# Side-chain changes in a nanobody directed at a secretion activating protein from Oscillatoriales

The surface covered by the binder was a patchwork of helices and loops, with aromatic side chains lying among polar and charged ones. It belonged to a secretion activating protein from Oscillatoriales, and the sequence used may represent a single domain. The binder was a 123-residue nanobody (VHH).

Target sequence: MSEYPEAFKTALKFTLKWEAGVGDPRDLAGTVNYGISQPTYDTYLRGKNLPSKSVLQITQSEVEQVYYEQYWKPCLADLMVLPLAVAHFDTAVNFSVRGSLEFLQEAIGGLTVDGNFGAKSKTALEKANNLQTAQRYCQGRIDYRYQRVKANPSQEIFLAGWLRRDQDLLRYVNELGGLTTPKPTPKPVSQTEIFSKIEQAIRLLQEAVDLLKKQ

Starting nanobody sequence: QVQLVESGGGLVQAGGSLRLSCTASGRSVSDFLMAWFRQAPGKERDRVSAISADGGTTWYHDSVKGRFTISRDNAKNTVYLQMNSLKPEDTAVYYCAANDNIGKIGAEYYQYWGQGTQVTVSS

A model of the two together, with the target as the first chain:
Amino acid sequence: MSEYPEAFKTALKFTLKWEAGVGDPRDLAGTVNYGISQPTYDTYLRGKNLPSKSVLQITQSEVEQVYYEQYWKPCLADLMVLPLAVAHFDTAVNFSVRGSLEFLQEAIGGLTVDGNFGAKSKTALEKANNLQTAQRYCQGRIDYRYQRVKANPSQEIFLAGWLRRDQDLLRYVNELGGLTTPKPTPKPVSQTEIFSKIEQAIRLLQEAVDLLKKQ
Amino acid sequence: QVQLVESGGGLVQAGGSLRLSCTASGRSVSDFLMAWFRQAPGKERDRVSAISADGGTTWYHDSVKGRFTISRDNAKNTVYLQMNSLKPEDTAVYYCAANDNIGKIGAEYYQYWGQGTQVTVSS
């Protein structure tokens, strides 16, 4: 029986929804299971002094341990309220631990965005550990996807899938926000209005994708 | 901030060789899954070769296997692509790319890209 925090289990369930299945045949190492590549699993097994085996044989317990040790703990999600922890953990998995800390620094504001989450960053997080920061975090992730395509148009083929995940994350963060903490009074910022319009656009796109999947 | 700069492209006759270099700044190349991609006119950008963050695993597209070798020099913060027995079909812009989410290997995870260097192989 896992002794992991409830927040981790909640975050992992969301992330595994998007990471489930056997990987894309275009992948470097070939075999991926539950979003864990064979090289990642090999590293895990070596670290546990266990014999090599196929990632197709990875157990539920091993999946949890890999995600906990390689993403949840290093990204410092234990410091966060549930909506922010979920957004941040999913970003650590999708972008990297360092990348997730950069998104976090940006969402908090007033910090150098360098992925070095030291004492100054942790103190700032204490004041910004709330649903509004989680919402800004999710928006920053959406904005970054467009920046990626602008910088490298060959990646436009991934944009729709990226936005579906990012929209689902924002929706889930908002749902969790009603369950975890009293909400501060919303601030009247133009970013909130833009956020609502983007969320609506993403929901419409996701609906169209879902209809295509039924064909 | 991570920047990647390619060099070493040029014009070469079929059967010849070139070595491409990709020098990183801001972070060590050993933090990344590094790859070379190429894009010919009118075609999609395809991954040609990759090297894992710890350097223990290399990958090659079937069309270049046996002819191209990826390597790196951590002291110079540089990744190389040695291209031998070049063919006109190898003509493309070659891009260096870096993926710091090293547990993810799909092309969508390459966050940082160089500007590209032209390789032209004449008949």

All structures and binding outcomes described here were computed, and none was measured. Residues are numbered sequentially along each chain, without an antibody numbering scheme. Every change was made in the binder, and each design was built on and compared with the current lead, initially the starting sequence.

At the outset, binder CDR3 made most of the contacts. Its N101 hydrogen-bonded to the backbone of target V93 and N94, its K104 formed a salt bridge with target E19, and its E108 lay against target F158 and W162.

## Design 1: D31E + L33Q + G103N

The predicted effect of D31E + L33Q + G103N on affinity was beneficial. In CDR1, D31 and L33 had made no steady contact; the longer E31 reached a salt bridge with target R98, while Q33 grazed target L28. In CDR3, G103 had bonded through its backbone to target S37, whereas N103 rested against target T40 and hydrogen-bonded to Q70 and Y71. The added polar contacts offered a plausible explanation, although no change was isolated. This design became the current lead.

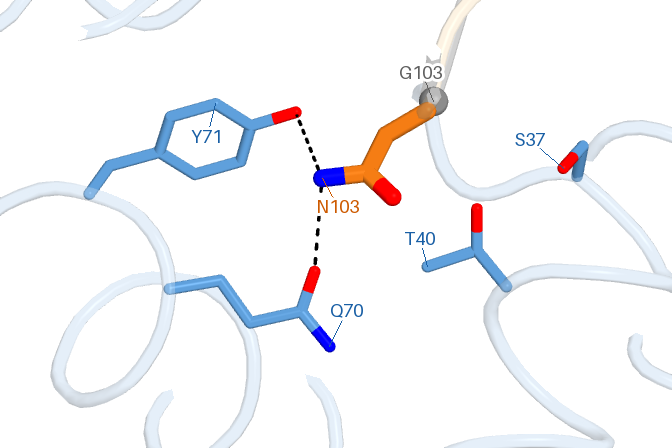
Binder change G103N near target S37, T40, Q70 and Y71, with the old side chain in gray, the new one in orange and target residues in blue. The close-ups each come from a single predicted structure, whose polar contacts are dashed; only those that persist from model to model count as bonds in the text.

## Design 2: D100F + K104L + Y110W

With D100F + K104L + Y110W, predicted binding became far worse. In the lead's CDR3, D100 hydrogen-bonded to target S96, K104 paired with target E19, and the Y110 backbone bonded to target Q155. The variant could not be placed reliably on the target, so its contacts were unknown. Phenylalanine and leucine cannot make the original polar side-chain bonds, which may have contributed. The changes were dropped.

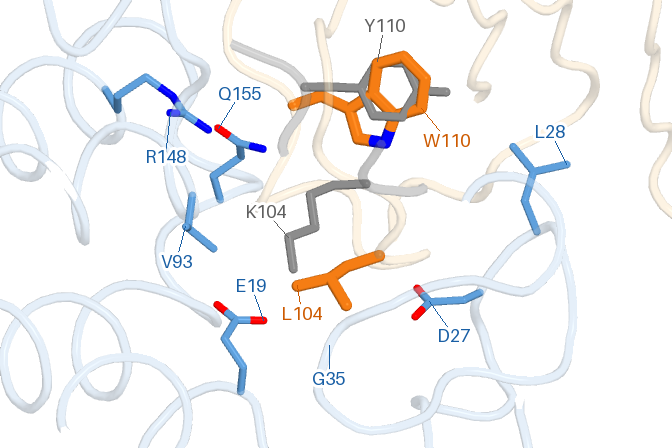
K104L and Y110W laid onto the earlier pose, with target residues including E19, V93 and Q155.

## Design 3: R27W + A107N + Q111M

Carrying R27W + A107N + Q111M, the binder was predicted to interact more weakly than the current lead. In CDR1, W27 still touched target R98 without the like-charge pairing of R27, and in CDR3, N107 kept the backbone bond to target Q155. M111 traded the bond from Q111 to the target F95 backbone for contacts with F95, G99, F103 and Y144. However, the pose shifted, and binder R47 and A50 left target L28, perhaps offsetting the new packing. The lead was retained.

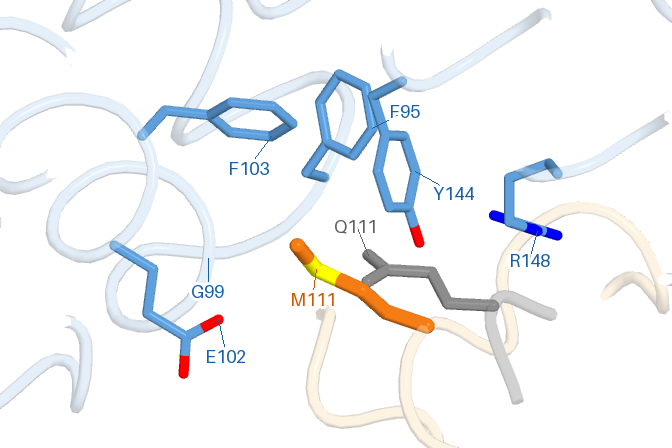
Q111M among target F95, G99, F103 and Y144.

## Design 4: E31D + Q33E + I105V

Our model estimated that E31D + Q33E + I105V diminished binding. Shortening binder residue 31 removed its salt bridge with target R98. E33 made fuller contact with target L28 than Q33 had, but in CDR3, V105 touched only target D27 and A29, where I105 had also reached L28. Binder N103 also lost its bond to target Q70. Any of these losses could have mattered, and the design was set aside.

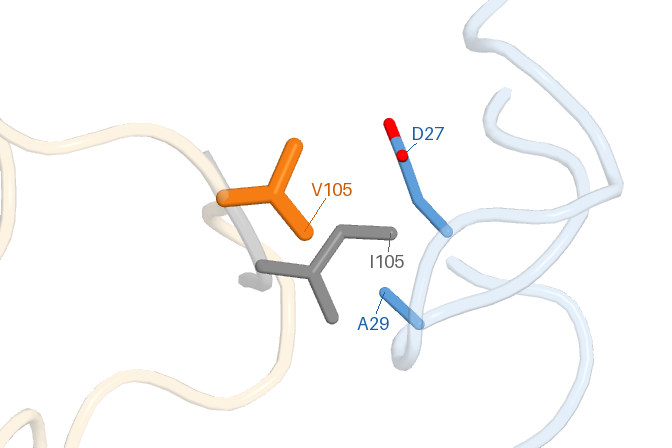
I105V beside target D27 and A29, with the old binder laid onto the new pose.

## Design 5: N103Y + G106D + Y109H

With the N103Y + G106D + Y109H variant, the binder was expected to bind far more loosely. Y103 lay against target T40, Q70 and Y71 but lacked the hydrogen bonds of N103. D106, like the glycine, only brushed target D27. H109, replacing a loosely engaged tyrosine, bonded to the target N94 backbone, while binder N101 switched from that backbone to F95. The disturbed CDR3 hydrogen bonding may have been costly, and the lead stood.

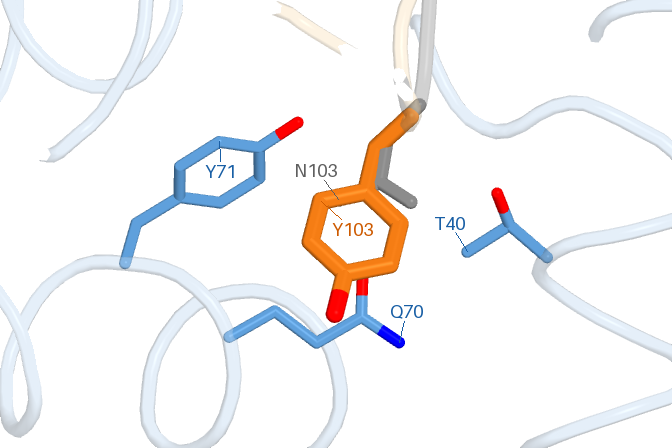
N103Y next to target T40, Q70 and Y71.

## Design 6: R27I + E108Q

Scoring R27I + E108Q suggested much poorer binding. I27 scarcely reached target R98, which R27 had lain against. Q108 preserved the backbone bond to target R148 and the contacts with F158 and W162, so local contacts explained little. Elsewhere, binder R45 lost its bond to target N152, and binder R47 and A50 left target L28. Neither change was kept.

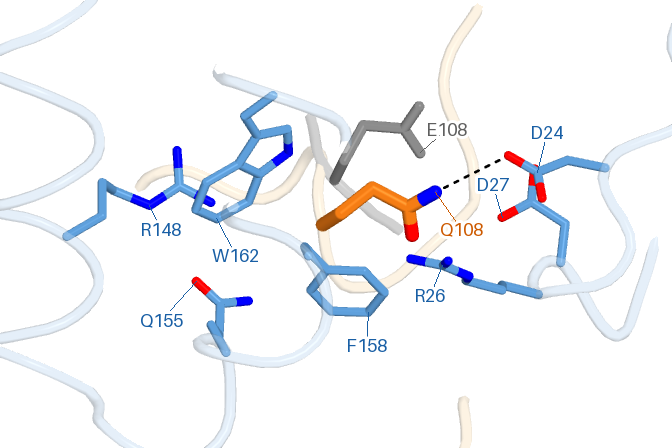
E108Q near target R148, F158 and W162, with the old binder laid onto the new pose.

## Design 7: I105F + G106D + Q111L

The computed effect of I105F + G106D + Q111L on affinity was detrimental. F105 kept the isoleucine's contacts with target L28 and A29 but lost D27. D106 brought a negative charge close to that same target aspartate, a possible source of repulsion. L111 replaced the hydrogen bond to the target F95 backbone with packing against F95 and a backbone bond to Y144. The lead was unchanged.

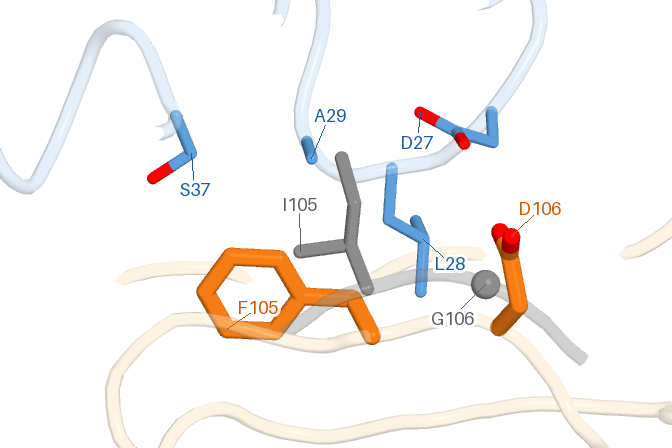
I105F and G106D beside target D27, L28, A29 and S37.

## Design 8: N103K + G106Y + Y109R

For N103K + G106Y + Y109R, modelled binding became far worse. In the lead, N103 bonded to target Q70 and Y71, while G106 and Y109 were only lightly engaged. No trustworthy arrangement emerged for the variant. Added bulk and positive charge may have disrupted CDR3, but there were no contacts with which to check this. The design was discarded.

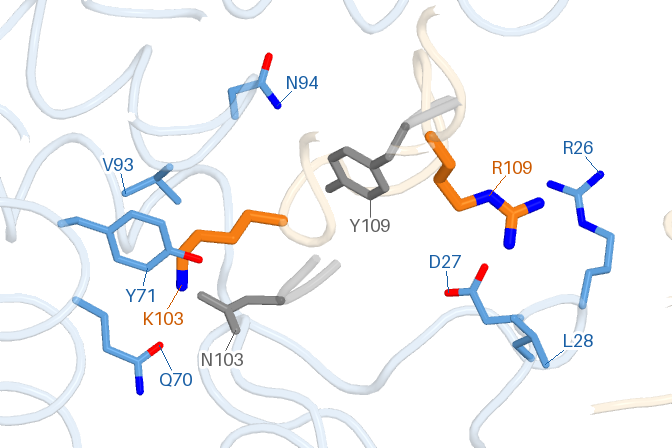
N103K and Y109R laid onto the earlier pose, with target residues including Q70, Y71 and N94.

## Design 9: D100F + N101D + Y110W

Carrying D100F + N101D + Y110W, the binder formed a far weaker predicted interaction than the current lead, and its placement was uncertain. The N101 amide had bonded to the backbone of target V93 and N94; aspartate normally cannot donate such bonds to backbone carbonyls. However, D100F and Y110W had also been present in the unplaceable design 2, so N101D could not be singled out. Nothing was carried forward.

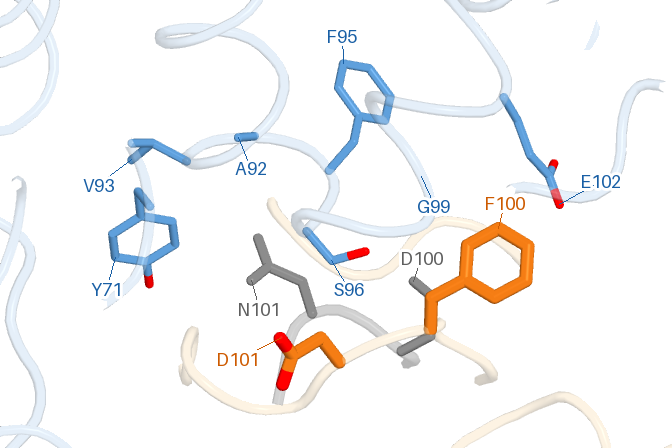
N101D and D100F with target residues including V93, F95 and S96.

## Design 10: R27G + N103F + G106E

The model estimated that R27G + N103F + G106E greatly diminished binding. G27 gave up contact with target R98, and E106 merely grazed target V32. F103 touched target T40, Q70 and Y71 and bonded to T40 through its backbone, but its ring could not reproduce the asparagine's bonds to Q70 and Y71. Together with design 5, this hinted that the site preferred a small polar group. The lead was retained.

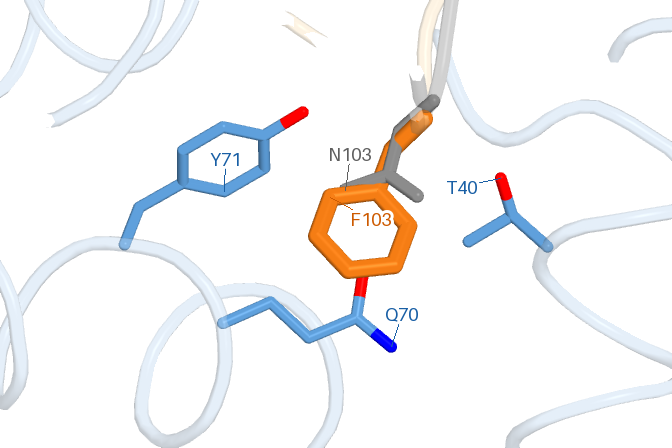
N103F against target T40, Q70 and Y71.

## Design 11: R27Y + Q33N

Once R27Y + Q33N was introduced, the binder was predicted to bind far more loosely. Y27 replaced the like-charge pairing with hydrogen bonds to target R98 and the D114 backbone, while N33 lost the glutamine's faint contact with target L28. Binder R47 and A50 also left L28, and binder N101 lost its bond to the target N94 backbone. These distant losses may have outweighed the local gains, and the design was not pursued.

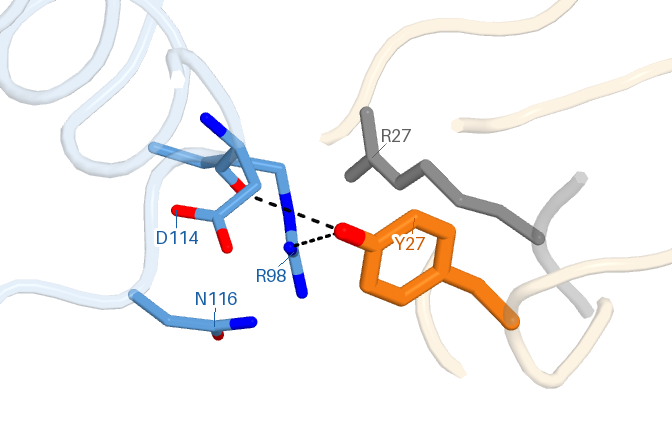
R27Y near target R98, D114 and N116.

## Design 12: E31D + A50I + D100Y

Scoring E31D + A50I + D100Y suggested far poorer binding. D31 again failed to reach target R98. In CDR2, I50 lost the contact that the smaller alanine had made with target L28. Y100 only skimmed target F95 and S96, replacing a hydrogen bond to S96. Each change thus removed an interaction, leaving the cause unresolved. The lead stayed in place.

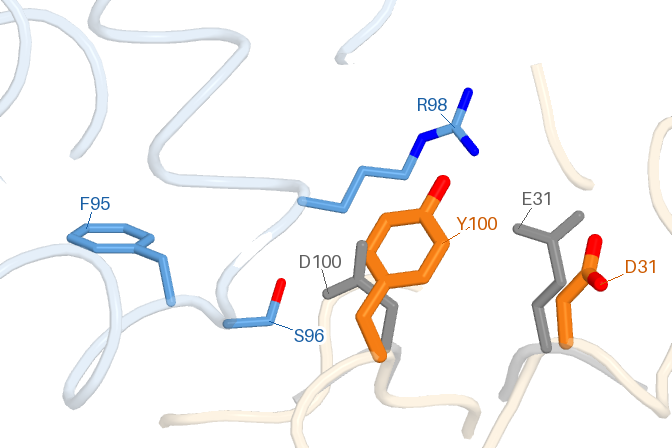
D100Y and E31D with target F95, S96 and R98.

## Design 13: D100E + I105V

The expected effect of D100E + I105V on affinity was beneficial. D100 had hydrogen-bonded to target S96, whereas E100, longer by a methylene, formed a salt bridge with target R98. V105 preserved the contacts with target D27, L28 and A29, and binder W59 gained contact with D27, although binder N103 lost its bond to target Q70. The salt bridge was a plausible contributor, but I105V had also appeared in design 4, predicted to be weaker, and its own effect remained unclear. This design became the current lead.

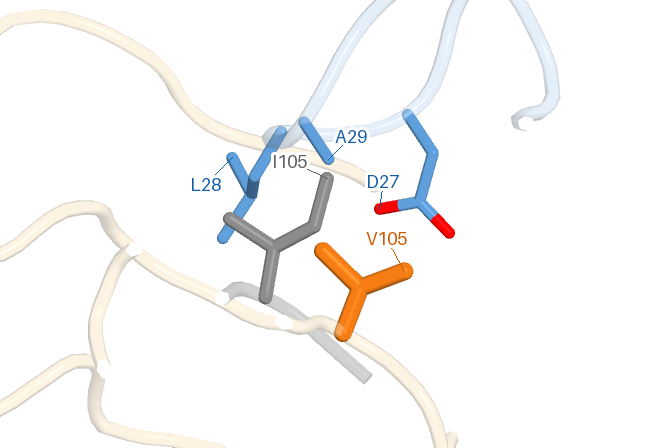
I105V beside target D27, L28 and A29.

## Design 14: Q33N + T57S + I102K

With Q33N + T57S + I102K, predicted binding improved. N33 in CDR1 and S57 in CDR2 lay against target L28, as their predecessors had in the lead, and CDR3 residue 102 made no steady contact before or after. Binder N101 gained a bond to the target F95 backbone but lost its packing against S96. The contacts did not clearly explain the gain. Q33N had also featured in design 11, suggesting that its companions mattered. All three changes entered the current lead.

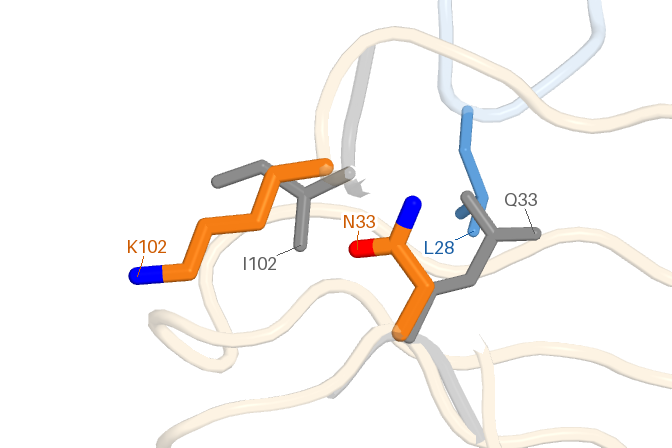
Q33N and I102K shown with target L28.

## Design 15: S57G + W59Y + V105I

Carrying S57G + W59Y + V105I, the binder formed a much weaker predicted interaction than the current lead. G57 lost contact with target L28, and Y59 barely reached it, whereas the broader W59 ring had covered both D27 and L28. I105 retained only target A29. Since isoleucine had reached D27 and L28 in an earlier lead, the loss probably reflected the combination. The changes were dropped.

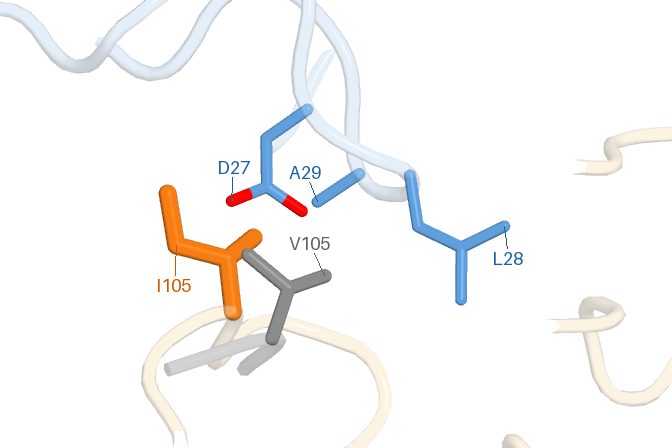
V105I near target D27, L28 and A29.

## Design 16: T58I + W59K + K104H

Our model estimated that T58I + W59K + K104H diminished binding. Binder residue 58 remained marginal to target L28, and K59 kept L28 but lost D27. H104 reduced the salt bridge with target E19 to a hydrogen bond, and the bridge between binder R47 and target D27 disappeared. Binder E31 regained its bridge to target R98, apparently without making up the difference. The lead was retained.

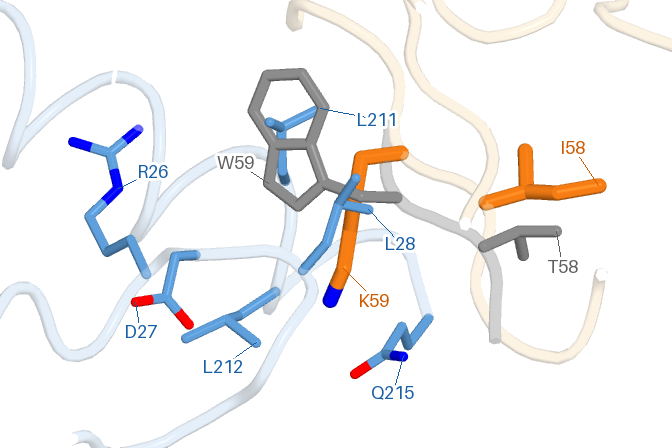
W59K and T58I with target residues including R26, D27 and L28.

## Design 17: R27Y + N101Q + V105K

With R27Y + N101Q + V105K, the binder was expected to bind far more loosely, and no dependable pose was found. In the lead, R27 touched target R98, N101 bonded to the target backbone from V93 to F95, and V105 lay against target D27, L28 and A29. A longer amide and a charged replacement for valine may have fitted poorly, but this could not be checked. The design was discarded.

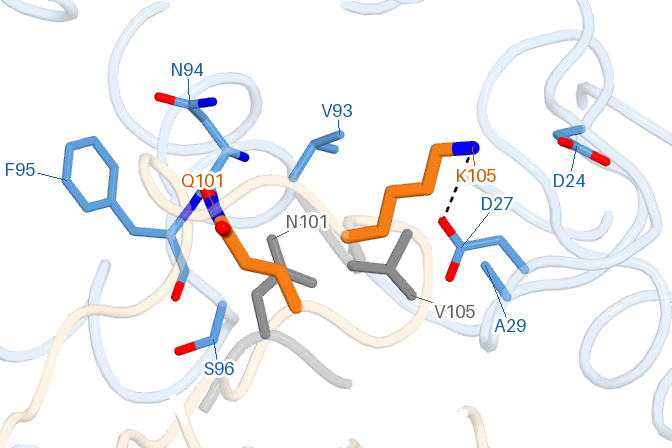
N101Q and V105K with target residues including D27, A29, V93, N94 and F95.

## The final design

Design 14 was the best overall, with a confidently modelled interface and far better predicted binding than the start. It carried D31E + L33N + T57S + D100E + I102K + G103N + I105V.

Final sequence: QVQLVESGGGLVQAGGSLRLSCTASGRSVSEFNMAWFRQAPGKERDRVSAISADGGSTWYHDSVKGRFTISRDNAKNTVYLQMNSLKPEDTAVYYCAANENKNKVGAEYYQYWGQGTQVTVSS

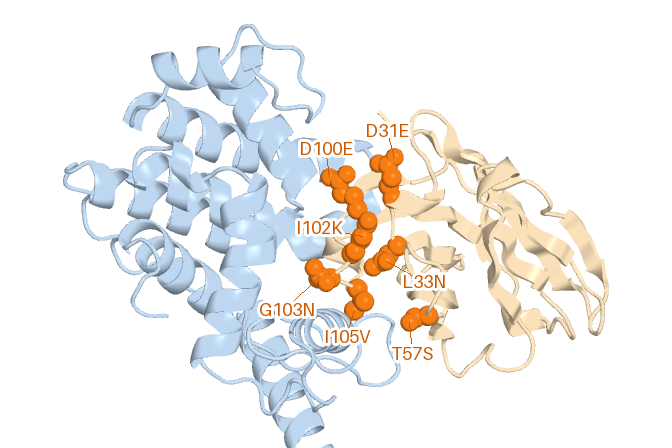
The final complex, with the target in pale blue, the binder in pale orange and side chains differing from the start as orange spheres.

## What the predictions favored at this target

Because changes were always combined, preferences at single positions remained inferences. The predictions favored a CDR3 with well-placed polar side chains: glutamate at binder position 100 for target S96 and R98, asparagine at 101 for the target V93–F95 backbone, asparagine at 103 for target T40 and Y71, and lysine at 104 for target E19. Binder A107, E108 and Y110 added backbone bonds to target R148 and Q155, with E108 lying against target F158 and W162.

They also favored close coverage of the target D27–A29 loop by compact residues at binder positions 33, 50 and 57, tryptophan at 59 and valine at 105. In the framework, binder R47 paired with target D27, while binder R45 and W113 engaged target N152.

Aromatic residues at binder positions 100 and 103, acidic or bulky residues at 106, and replacements of N101 or K104 appeared only in designs predicted to bind more weakly. So did every replacement of binder R27, despite its like charge near target R98. Above all, the predictions disfavored combinations that gained a local contact while loosening the hold on target L28 or the CDR3 hydrogen bonds.